# Reading the interface between a minibinder and a SWIM-type domain

The starting design was a helical minibinder of 75 residues that rested its first and third helices against a SWIM-type domain-containing protein from Methanomicrobiales. All structures here were computed, and every verdict on binding came from a predicted score for the interface, not a measurement.

Target sequence: MDVTGFFTRLQEEGELTPFLRDEIIRIFGDRGRKALKALDERRVKKYRDFFVVVGTSDEYIVEDEFCSCPVYLYRGGGCWHVLAVKIAALTGDFEEYDLWYQDSWNAGSPADKQYLS

Starting binder: RHKRLMMILIKAPKRERDIAEAGRMSEDEILRDVRDFVVRQYRENGVTDEREIREDADIIMELVTRLVRKRLARQ

A model of the two together, with the target as the first chain:
């Protein structure tokens, strides 16, 4: 199945079935594997302004096709963070926070937001 | 360079929301104000390379433009 057909099917089903997980790996390869791992580890978060994907050492802002990661910024696309968010938006596999993202930096102790790379 | 981009990028959405809340500006005026704010942030952080400032501001404004249009579509 091609990329357009995959997202159409995913929207219709509303969840990741074993078949659709296999298709993600087949279509997207390593990006698909990374996206699935991030979804399974609850690394996709939705703030009031946009999505954020938690990496190993940094967090990356995702809005539509935009990502703040070096892959997007230097290669113009093809990062796994945008893919993970596209999937999450159709399946609901994200943690939602009723905060503006910048305020998550201000909400607790000043020292305590740690990046997971 | 990427670290500085992120430090300034996280400020731009709030600047945009504050201006939009004031209710005095069109979409284009808001985008120009936010871009001017971003350029000033770079200069206040000691960046003198005008190409770097322009390129990084363009990147940040990709995000801001998406956020402005999303808000307007909800209204």
């Amino acid at each position: 199945m091609d990329v357009t057909g995959f997202f159409t099917r995913l929207q219709e089903e509303g969840e990741l079935t074993p078949f659709l997980r296999d298709e993600i790996i087949r279509i997207f390869g390593d990006r698909g594997r990374k996206a699935l791992k991030a979804l399974d580890e609850r690394r996709v978060k939705k703030y009031r302004d946009f999505f954020v994907v938690v990496g190993t050492s940094d967090e990356y802002i995702v809005e539509d096709e935009f990502c703040s990661c070096p892959v997007y910024l230097y290669r113009g696309g093809g990062c796994w963070h945008v893919l993970a968010v596209k999937i999450a938006a159709l399946t609901g596999d994200f943690e939602e926070y009723d905060l503006w993202y910048q305020d998550s930096w201000n909400a607790g102790s000043p020292a305590d937001k740690q990046y997971l790379s | 360079r990427h670290k500085r981009l992120m430090m300034i990028l996280i400020k731009a959405p709030k600047r945009e929301r504050d201006i939009a809340e004031a209710g005095r500006m069109s979409e284009d005026e808001i985008l120009r104000d936010v871009r001017d704010f971003v350029v000033r942030q770079y200069r206040e952080n000691g960046v003198t390379d005008e190409r770097e400032i322009r390129e990084d501001a363009d990147i940040i404004m990709e995000l801001v433009t998406r956020l402005v249009r999303k808000r307007l579509a909800r209204q």

Along binder helix 1, His2 hydrogen-bonded to the backbone of target Ser68, while Leu9, Ile10 and Pro13 lay against target Ile61, Tyr101 and Phe50, respectively. Binder Arg17 paired with target Asp49 and leaned on target Trp100. On helix 3, Ile59, Glu62, Leu63 and Arg66 surrounded target Phe66, Leu67 touched target Phe50, and Lys70 formed a salt bridge with target Glu63.

Each variant was made from the running best, initially this design. Residues belong to the binder unless identified as the target's.

## 1. His2 to Tyr and Lys14 to Gly

This pair of helix 1 mutations was predicted to be strongly deleterious. His2 had contacted target Ser68 and Pro70, whereas Lys14 only grazed target Gln102. The variant could not be placed reliably on the target, so no new contacts explained the result. Glycine can destabilize a helix, but neither mutation could be singled out.

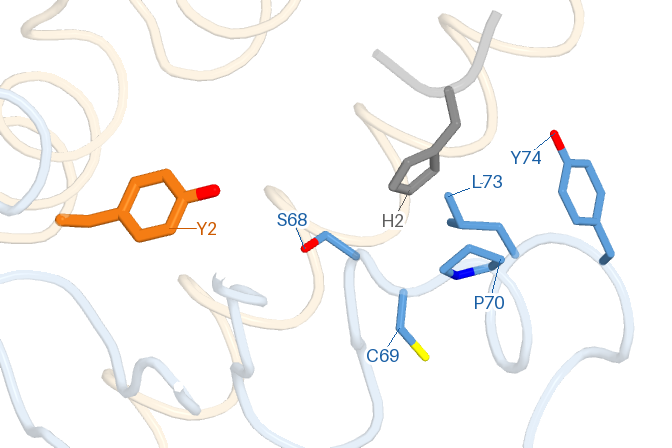
His2 to Tyr, overlaid on the earlier pose near target Ser68, Pro70 and Leu73, with the old side chain gray, the new one orange and target residues blue. These views use one predicted model apiece and draw its polar contacts as dashes; the description keeps to bonds found in a majority of the models.

## 2. Leu9 to Phe and Lys70 to Tyr

The variant was expected to be a much weaker binder than the starting design. Leu9 had rested on target Ile61, and Lys70 had paired with target Glu63. No dependable pose emerged, but tyrosine cannot replace lysine's positive charge, and a rigid ring may have fitted poorly at position 9.

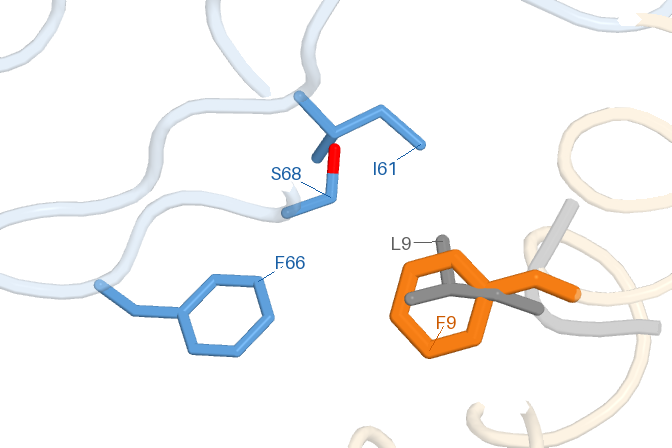
Leu9 to Phe beside target Ile61, Phe66 and Ser68.

## 3. His2 to Arg and Leu9 to Tyr

By the score, this combination was far inferior. It altered the helix 1 residues facing target Ser68, Pro70 and Ile61, and left the binder's placement uncertain. A second setback with an aromatic residue at position 9 suggested that rings were unwelcome there, although Arg2 could also have been responsible.

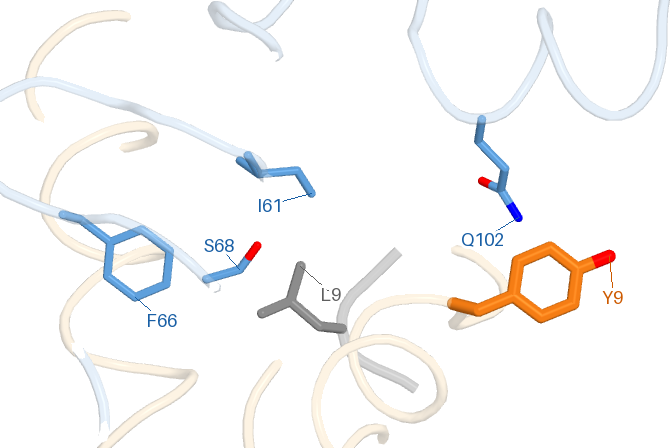
Leu9 to Tyr, overlaid on the earlier pose near target Ile61, Phe66 and Ser68.

## 4. Leu5 to Ile, Ile10 to Lys, Glu62 to Gln and Arg66 to Pro

These mutations were computed to be highly unfavorable. Ile10 had touched target Tyr101, Glu62 and Arg66 had flanked target Phe66, and Leu5 had brushed target Leu73. Without a trustworthy new pose, only general chemistry offered reasons: proline lacks the backbone NH that a helix needs, and lysine put a charge at a hydrophobic contact.

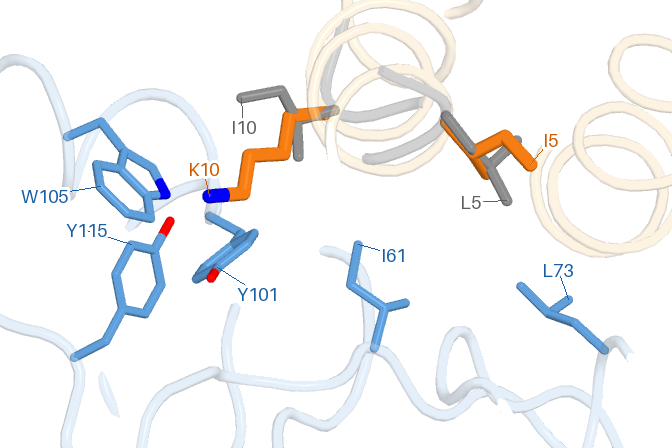
Ile10 to Lys and Leu5 to Ile, overlaid on the earlier pose near target Leu73, Tyr101 and Trp105.

## 5. Leu9 to Met, Arg17 to Lys, Glu62 to Met and Leu63 to Pro

This variant was predicted to bind far more weakly, and the starting design remained the running best. All four positions had contacted the target, with Leu63 nestled among target Phe50, Ile61, Glu63 and Phe66. Proline there plausibly removed packing and distorted helix 3, though the modelled complex was too uncertain to show it.

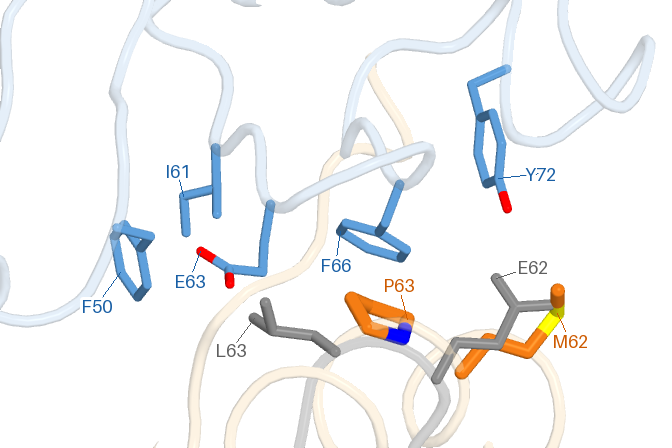
Leu63 to Pro and Glu62 to Met, overlaid on the earlier pose near target Phe50, Phe66 and Tyr72.

## 6. His2 to Tyr and Val34 to Thr

The pair was predicted to be beneficial, and both mutations were carried forward. Tyr2 kept histidine's hydrogen bond to the target Ser68 backbone and its contact with target Pro70, while also reaching target Leu73. Elsewhere, Arg66 gained a salt bridge to target Asp64, and Ile59 left target Phe66.

Thr34, on helix 2, made no lasting contact, so better coverage of a hydrophobic patch by the larger ring was the likelier explanation. The result also showed that Tyr2, present in variant 1, was not invariably harmful.

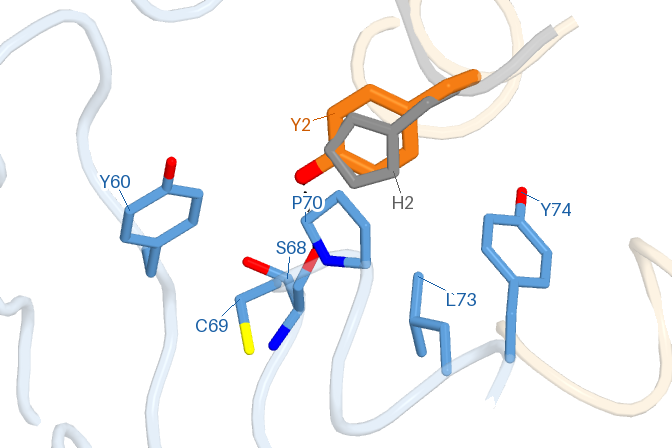
His2 to Tyr beside target Ser68, Pro70 and Leu73.

## 7. Pro13 to Ile and Val38 to Ile

Predicted to bind more tightly, this variant became the running best. Ile13 retained proline's contact with target Phe50 and added target Gln102, while Ile38 on helix 2 stayed off the interface. Replacing proline may have regularized helix 1 as well as enlarging the side chain.

Other contacts shifted too. Lys14 settled against target Gln102, Arg17 switched its salt bridge from target Asp49 to target Asp103, and Lys70 hydrogen-bonded to the target Asp49 backbone. Leu9 drew back from target Ile61, and Leu63 from target Phe50.

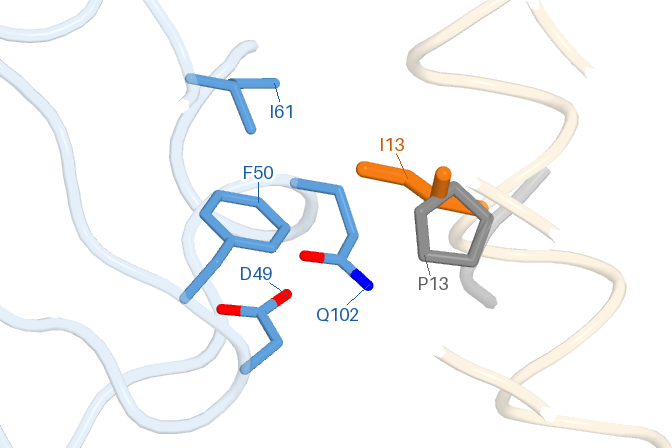
Pro13 to Ile beside target Phe50 and Gln102.

## 8. Leu9 to Met, Asp18 to Leu, Ile19 to Leu and Arg74 to Ala

The variant was superior by the score, and all four mutations entered the running best. Where Leu9 had only skimmed target Ile61 and Phe66, Met9 lay against target Phe66 and Ser68. Its flexible, unbranched chain may have followed this surface better than leucine or a ring could. Positions 18, 19 and 74 had no persistent target contacts, but could have helped through the fold. Met9's earlier poor showing in variant 5 probably reflected its companions.

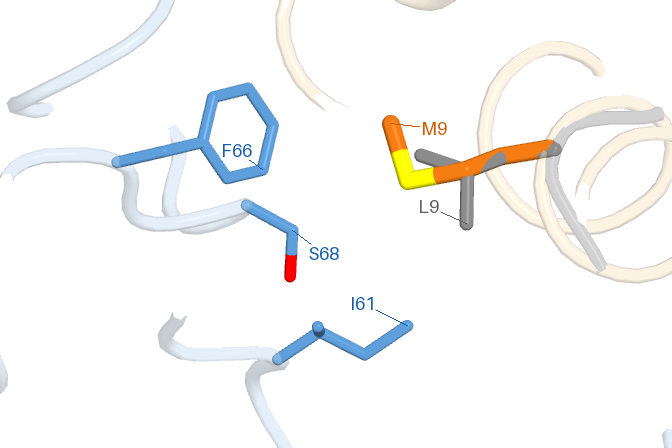
Leu9 to Met beside target Ile61, Phe66 and Ser68.

## 9. Tyr2 to Phe, Lys3 to Glu, Glu21 to His and Glu62 to Asn

Together these were computed to be very unfavorable. Phe2 still covered target Pro70 and Leu73 but, lacking the hydroxyl, made no hydrogen bond to target Ser68. The shorter Asn62 kept target Phe66 but lost both packing and hydrogen bonding with target Tyr72. Positions 3 and 21 had little or no target contact, making the missing hydrogen bonds a reasonable explanation.

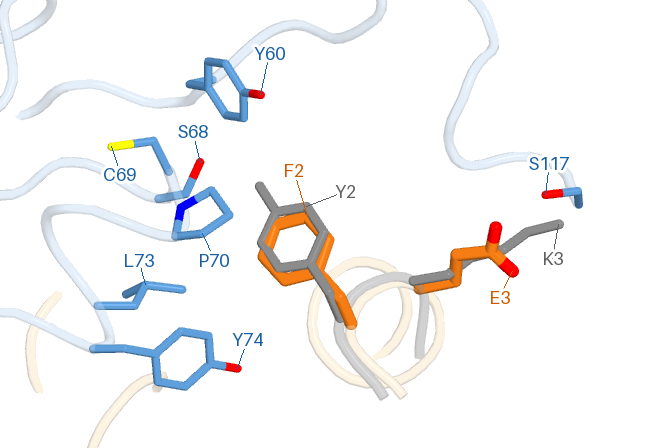
Tyr2 to Phe and Lys3 to Glu, with target Ser68, Pro70 and Leu73.

## 10. Asn45 to Trp and Arg71 to Tyr

This variant was expected to be a weaker binder. In the running best, Arg71 near the end of helix 3 formed a salt bridge with target Asp49, whereas Tyr71 leaned on target Trp100 instead. Aromatic packing may have been a poor exchange for the charge pair. Position 45 on helix 2 remained outside the interface, though an indirect effect of the bulky tryptophan was possible.

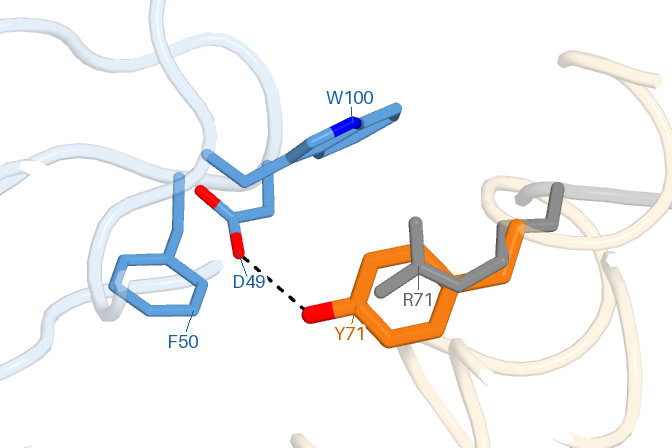
Arg71 to Tyr near target Asp49 and Trp100, with the old binder overlaid on the new pose.

## 11. Lys3 to Glu and Lys14 to Gly

These mutations were predicted to be neutral and were not kept. Position 3 stayed clear of the target, and Gly14 retained only a glancing touch of target Gln102 and Tyr115. Lys14's packing on target Gln102 therefore appeared dispensable in this background, leaving variant 1 unexplained. Arg71's bridge to target Asp49 also disappeared, a caution against blaming variant 10 on that loss alone.

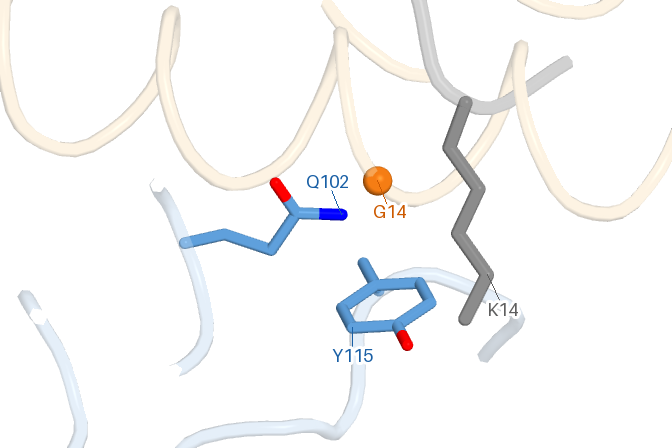
Lys14 to Gly beside target Gln102 and Tyr115.

## 12. Ile10 to Gly and Arg71 to Lys

The resulting design was predicted to bind more weakly. Ile10 had fitted against target Tyr101, Gln102 and Trp105, but glycine offered only a backbone hydrogen bond to target Gln102. Lys71 kept its charge yet lay on target Trp100 instead of pairing with target Asp49. Removing a hydrophobic side chain from the aromatic patch was a likely cost, though not an isolated one.

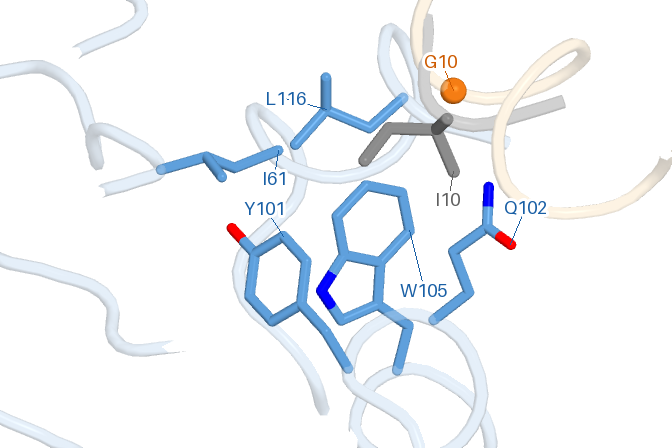
Ile10 to Gly beside target Tyr101, Gln102 and Trp105.

## 13. Lys3 to Gln, Met9 to Arg, Glu62 to Trp and Leu67 to Lys

This set was far inferior by the score, and no reliable pose was found. Met9 and Leu67 had touched target Phe66 and Phe50, respectively, so the variant put charges where hydrophobic side chains had met aromatic rings. Trp62 also removed the carboxylate that had bonded to target Tyr72. Any of these changes could have contributed.

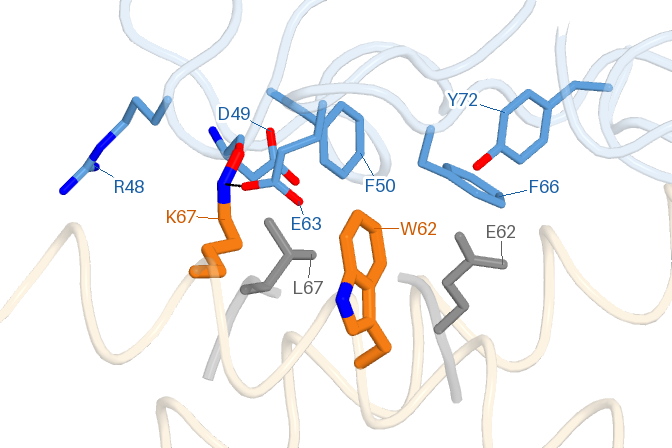
Leu67 to Lys and Glu62 to Trp, with target Phe50, Glu63, Phe66 and Tyr72.

## 14. Arg17 to Ser, Leu63 to Ile, Arg66 to Phe and Arg71 to Tyr

The combination was predicted to be severely deleterious. Phe66 of the binder still touched target Glu63 and Asp64 but could form no salt bridge, and Tyr71 lost hold of target Asp49. Ile63 no longer reached target Ile61, while Ser17 stayed on target Trp100. Removing three arginines probably spoiled the match to this acidic surface, despite a new bridge from Glu21 to target Arg48.

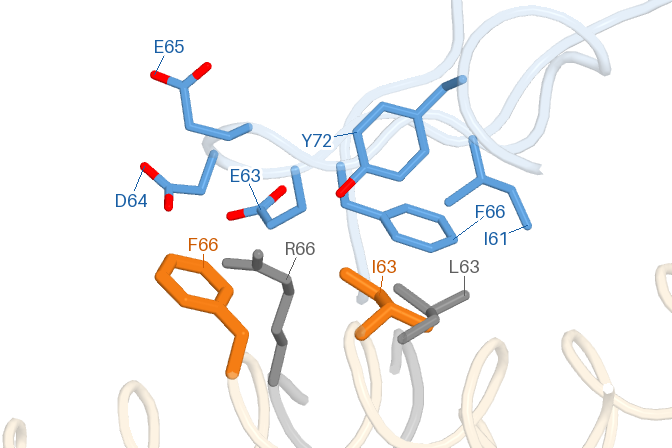
Arg66 to Phe and Leu63 to Ile, with target Ile61, Glu63, Asp64 and Phe66.

## 15. Met6 to Gln and Glu62 to Asp

This pair was computed to be unfavorable. On helix 1, Gln6 traded methionine's packing on target Ser68 for a hydrogen bond to target Asp58. Asp62 preserved the negative charge and the contact with target Phe66 but, one methylene shorter, missed target Tyr72. As with Asn62, reach seemed to matter, although Gln6 may have shared the cost.

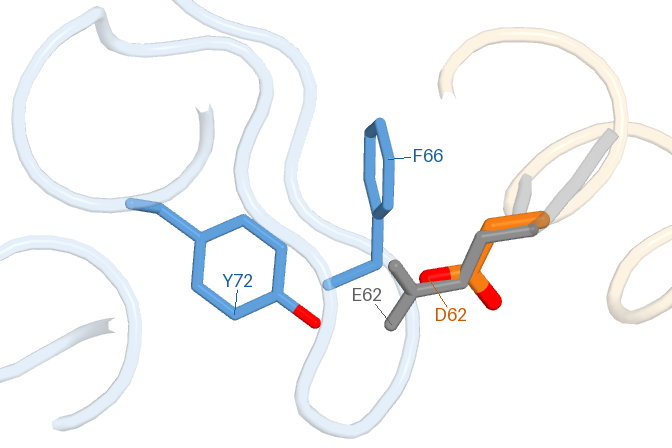
Glu62 to Asp beside target Phe66 and Tyr72.

## 16. Tyr2 to His and Ile13 to Leu

A weaker binder was expected from these mutations. His2 held the hydrogen bond to target Ser68 and touched target Tyr60 and Pro70, but gave up target Leu73. Leu13 remained on target Phe50 and also met target Gln102. The lost packing at position 2 mirrored the gain in variant 6, supporting a preference for tyrosine without proving it.

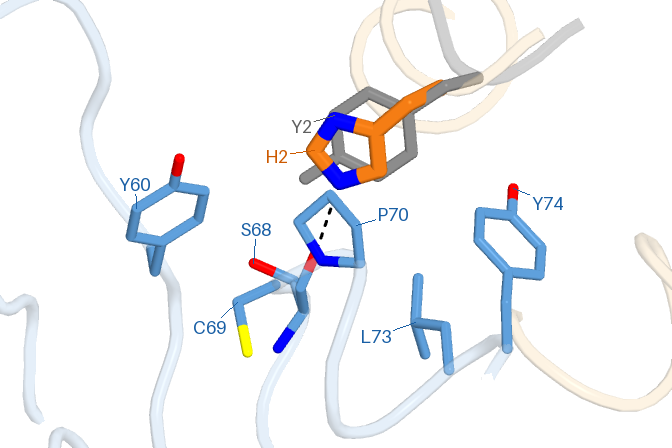
Tyr2 to His beside target Tyr60, Ser68, Pro70 and Leu73.

## 17. Arg17 to Glu and Ile59 to Val

The variant was predicted to bind much more weakly. Local contacts changed little: Glu17 still lay on target Trp100, and Val59 on target Leu73. However, Arg66 and Arg71 lost their bridges to target Asp64 and Asp49. Since Arg17 had paired with target aspartates in earlier designs, repulsion after the charge reversal was a plausible cause.

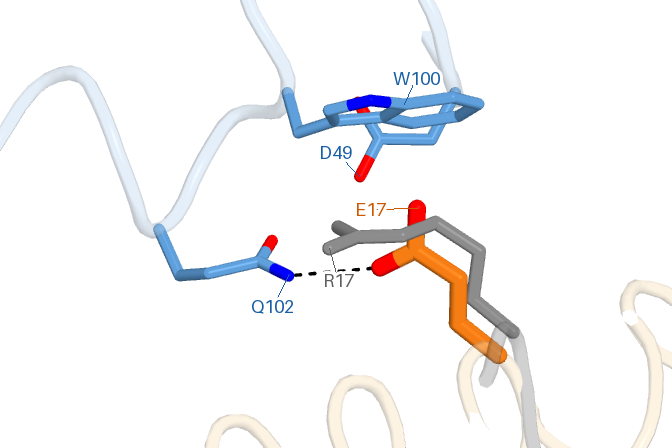
Arg17 to Glu beside target Asp49, Trp100 and Gln102.

## 18. Tyr2 to His, Met9 to Leu, Ile13 to Pro and Ile38 to Val

Restoring these starting residues was computed to be strongly unfavorable. His2 only brushed target Ser68 and Leu73, Leu9 touched target Ile61 in place of target Phe66 and Ser68, and Pro13 made no sustained contact. Met6 and Lys14 also lost their packing, suggesting that helix 1 as a whole sat less snugly.

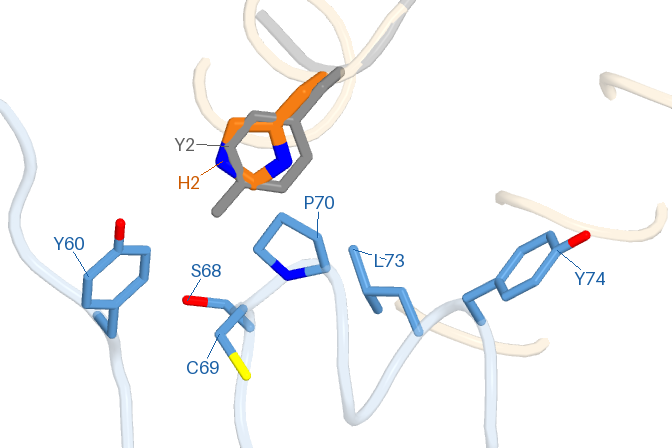
Tyr2 to His, with target Ser68, Pro70 and Leu73.

## The final design and what the target wants

The best design was variant 8, far superior to the start by the score and with a confidently predicted interface. It carried His2 to Tyr, Leu9 to Met, Pro13 to Ile, Asp18 to Leu, Ile19 to Leu, Val34 to Thr, Val38 to Ile and Arg74 to Ala.

Final binder: RYKRLMMIMIKAIKRERLLAEAGRMSEDEILRDTRDFIVRQYRENGVTDEREIREDADIIMELVTRLVRKRLAAQ

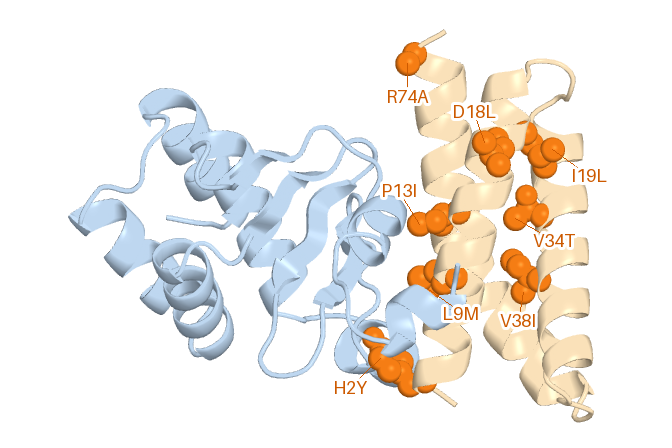
The final complex, with the target pale blue, the binder pale orange and side chains that differ from the start as orange spheres.

Because mutations always came in groups, preferences at single positions remained inferences. On helix 1, the predictions favored a ring that could also hydrogen-bond at position 2, with tyrosine serving target Ser68, Pro70 and Leu73. They favored flexible methionine at 9 against target Phe66, and branched hydrophobic residues at 10 and 13 against target Tyr101, Trp105 and Phe50.

On helix 3, they favored leucines at 63 and 67 and a glutamate at 62, long enough to reach target Tyr72. Positive side chains at 17, 66, 70 and, less certainly, 71 suited the acidic surface around target Asp49, Glu63 and Asp64.

The predictions argued against proline within either contacting helix, aromatic or charged residues at 9, glycine or lysine at 10, shorter side chains at 62, and removing or reversing the positive charges facing the target's carboxylates.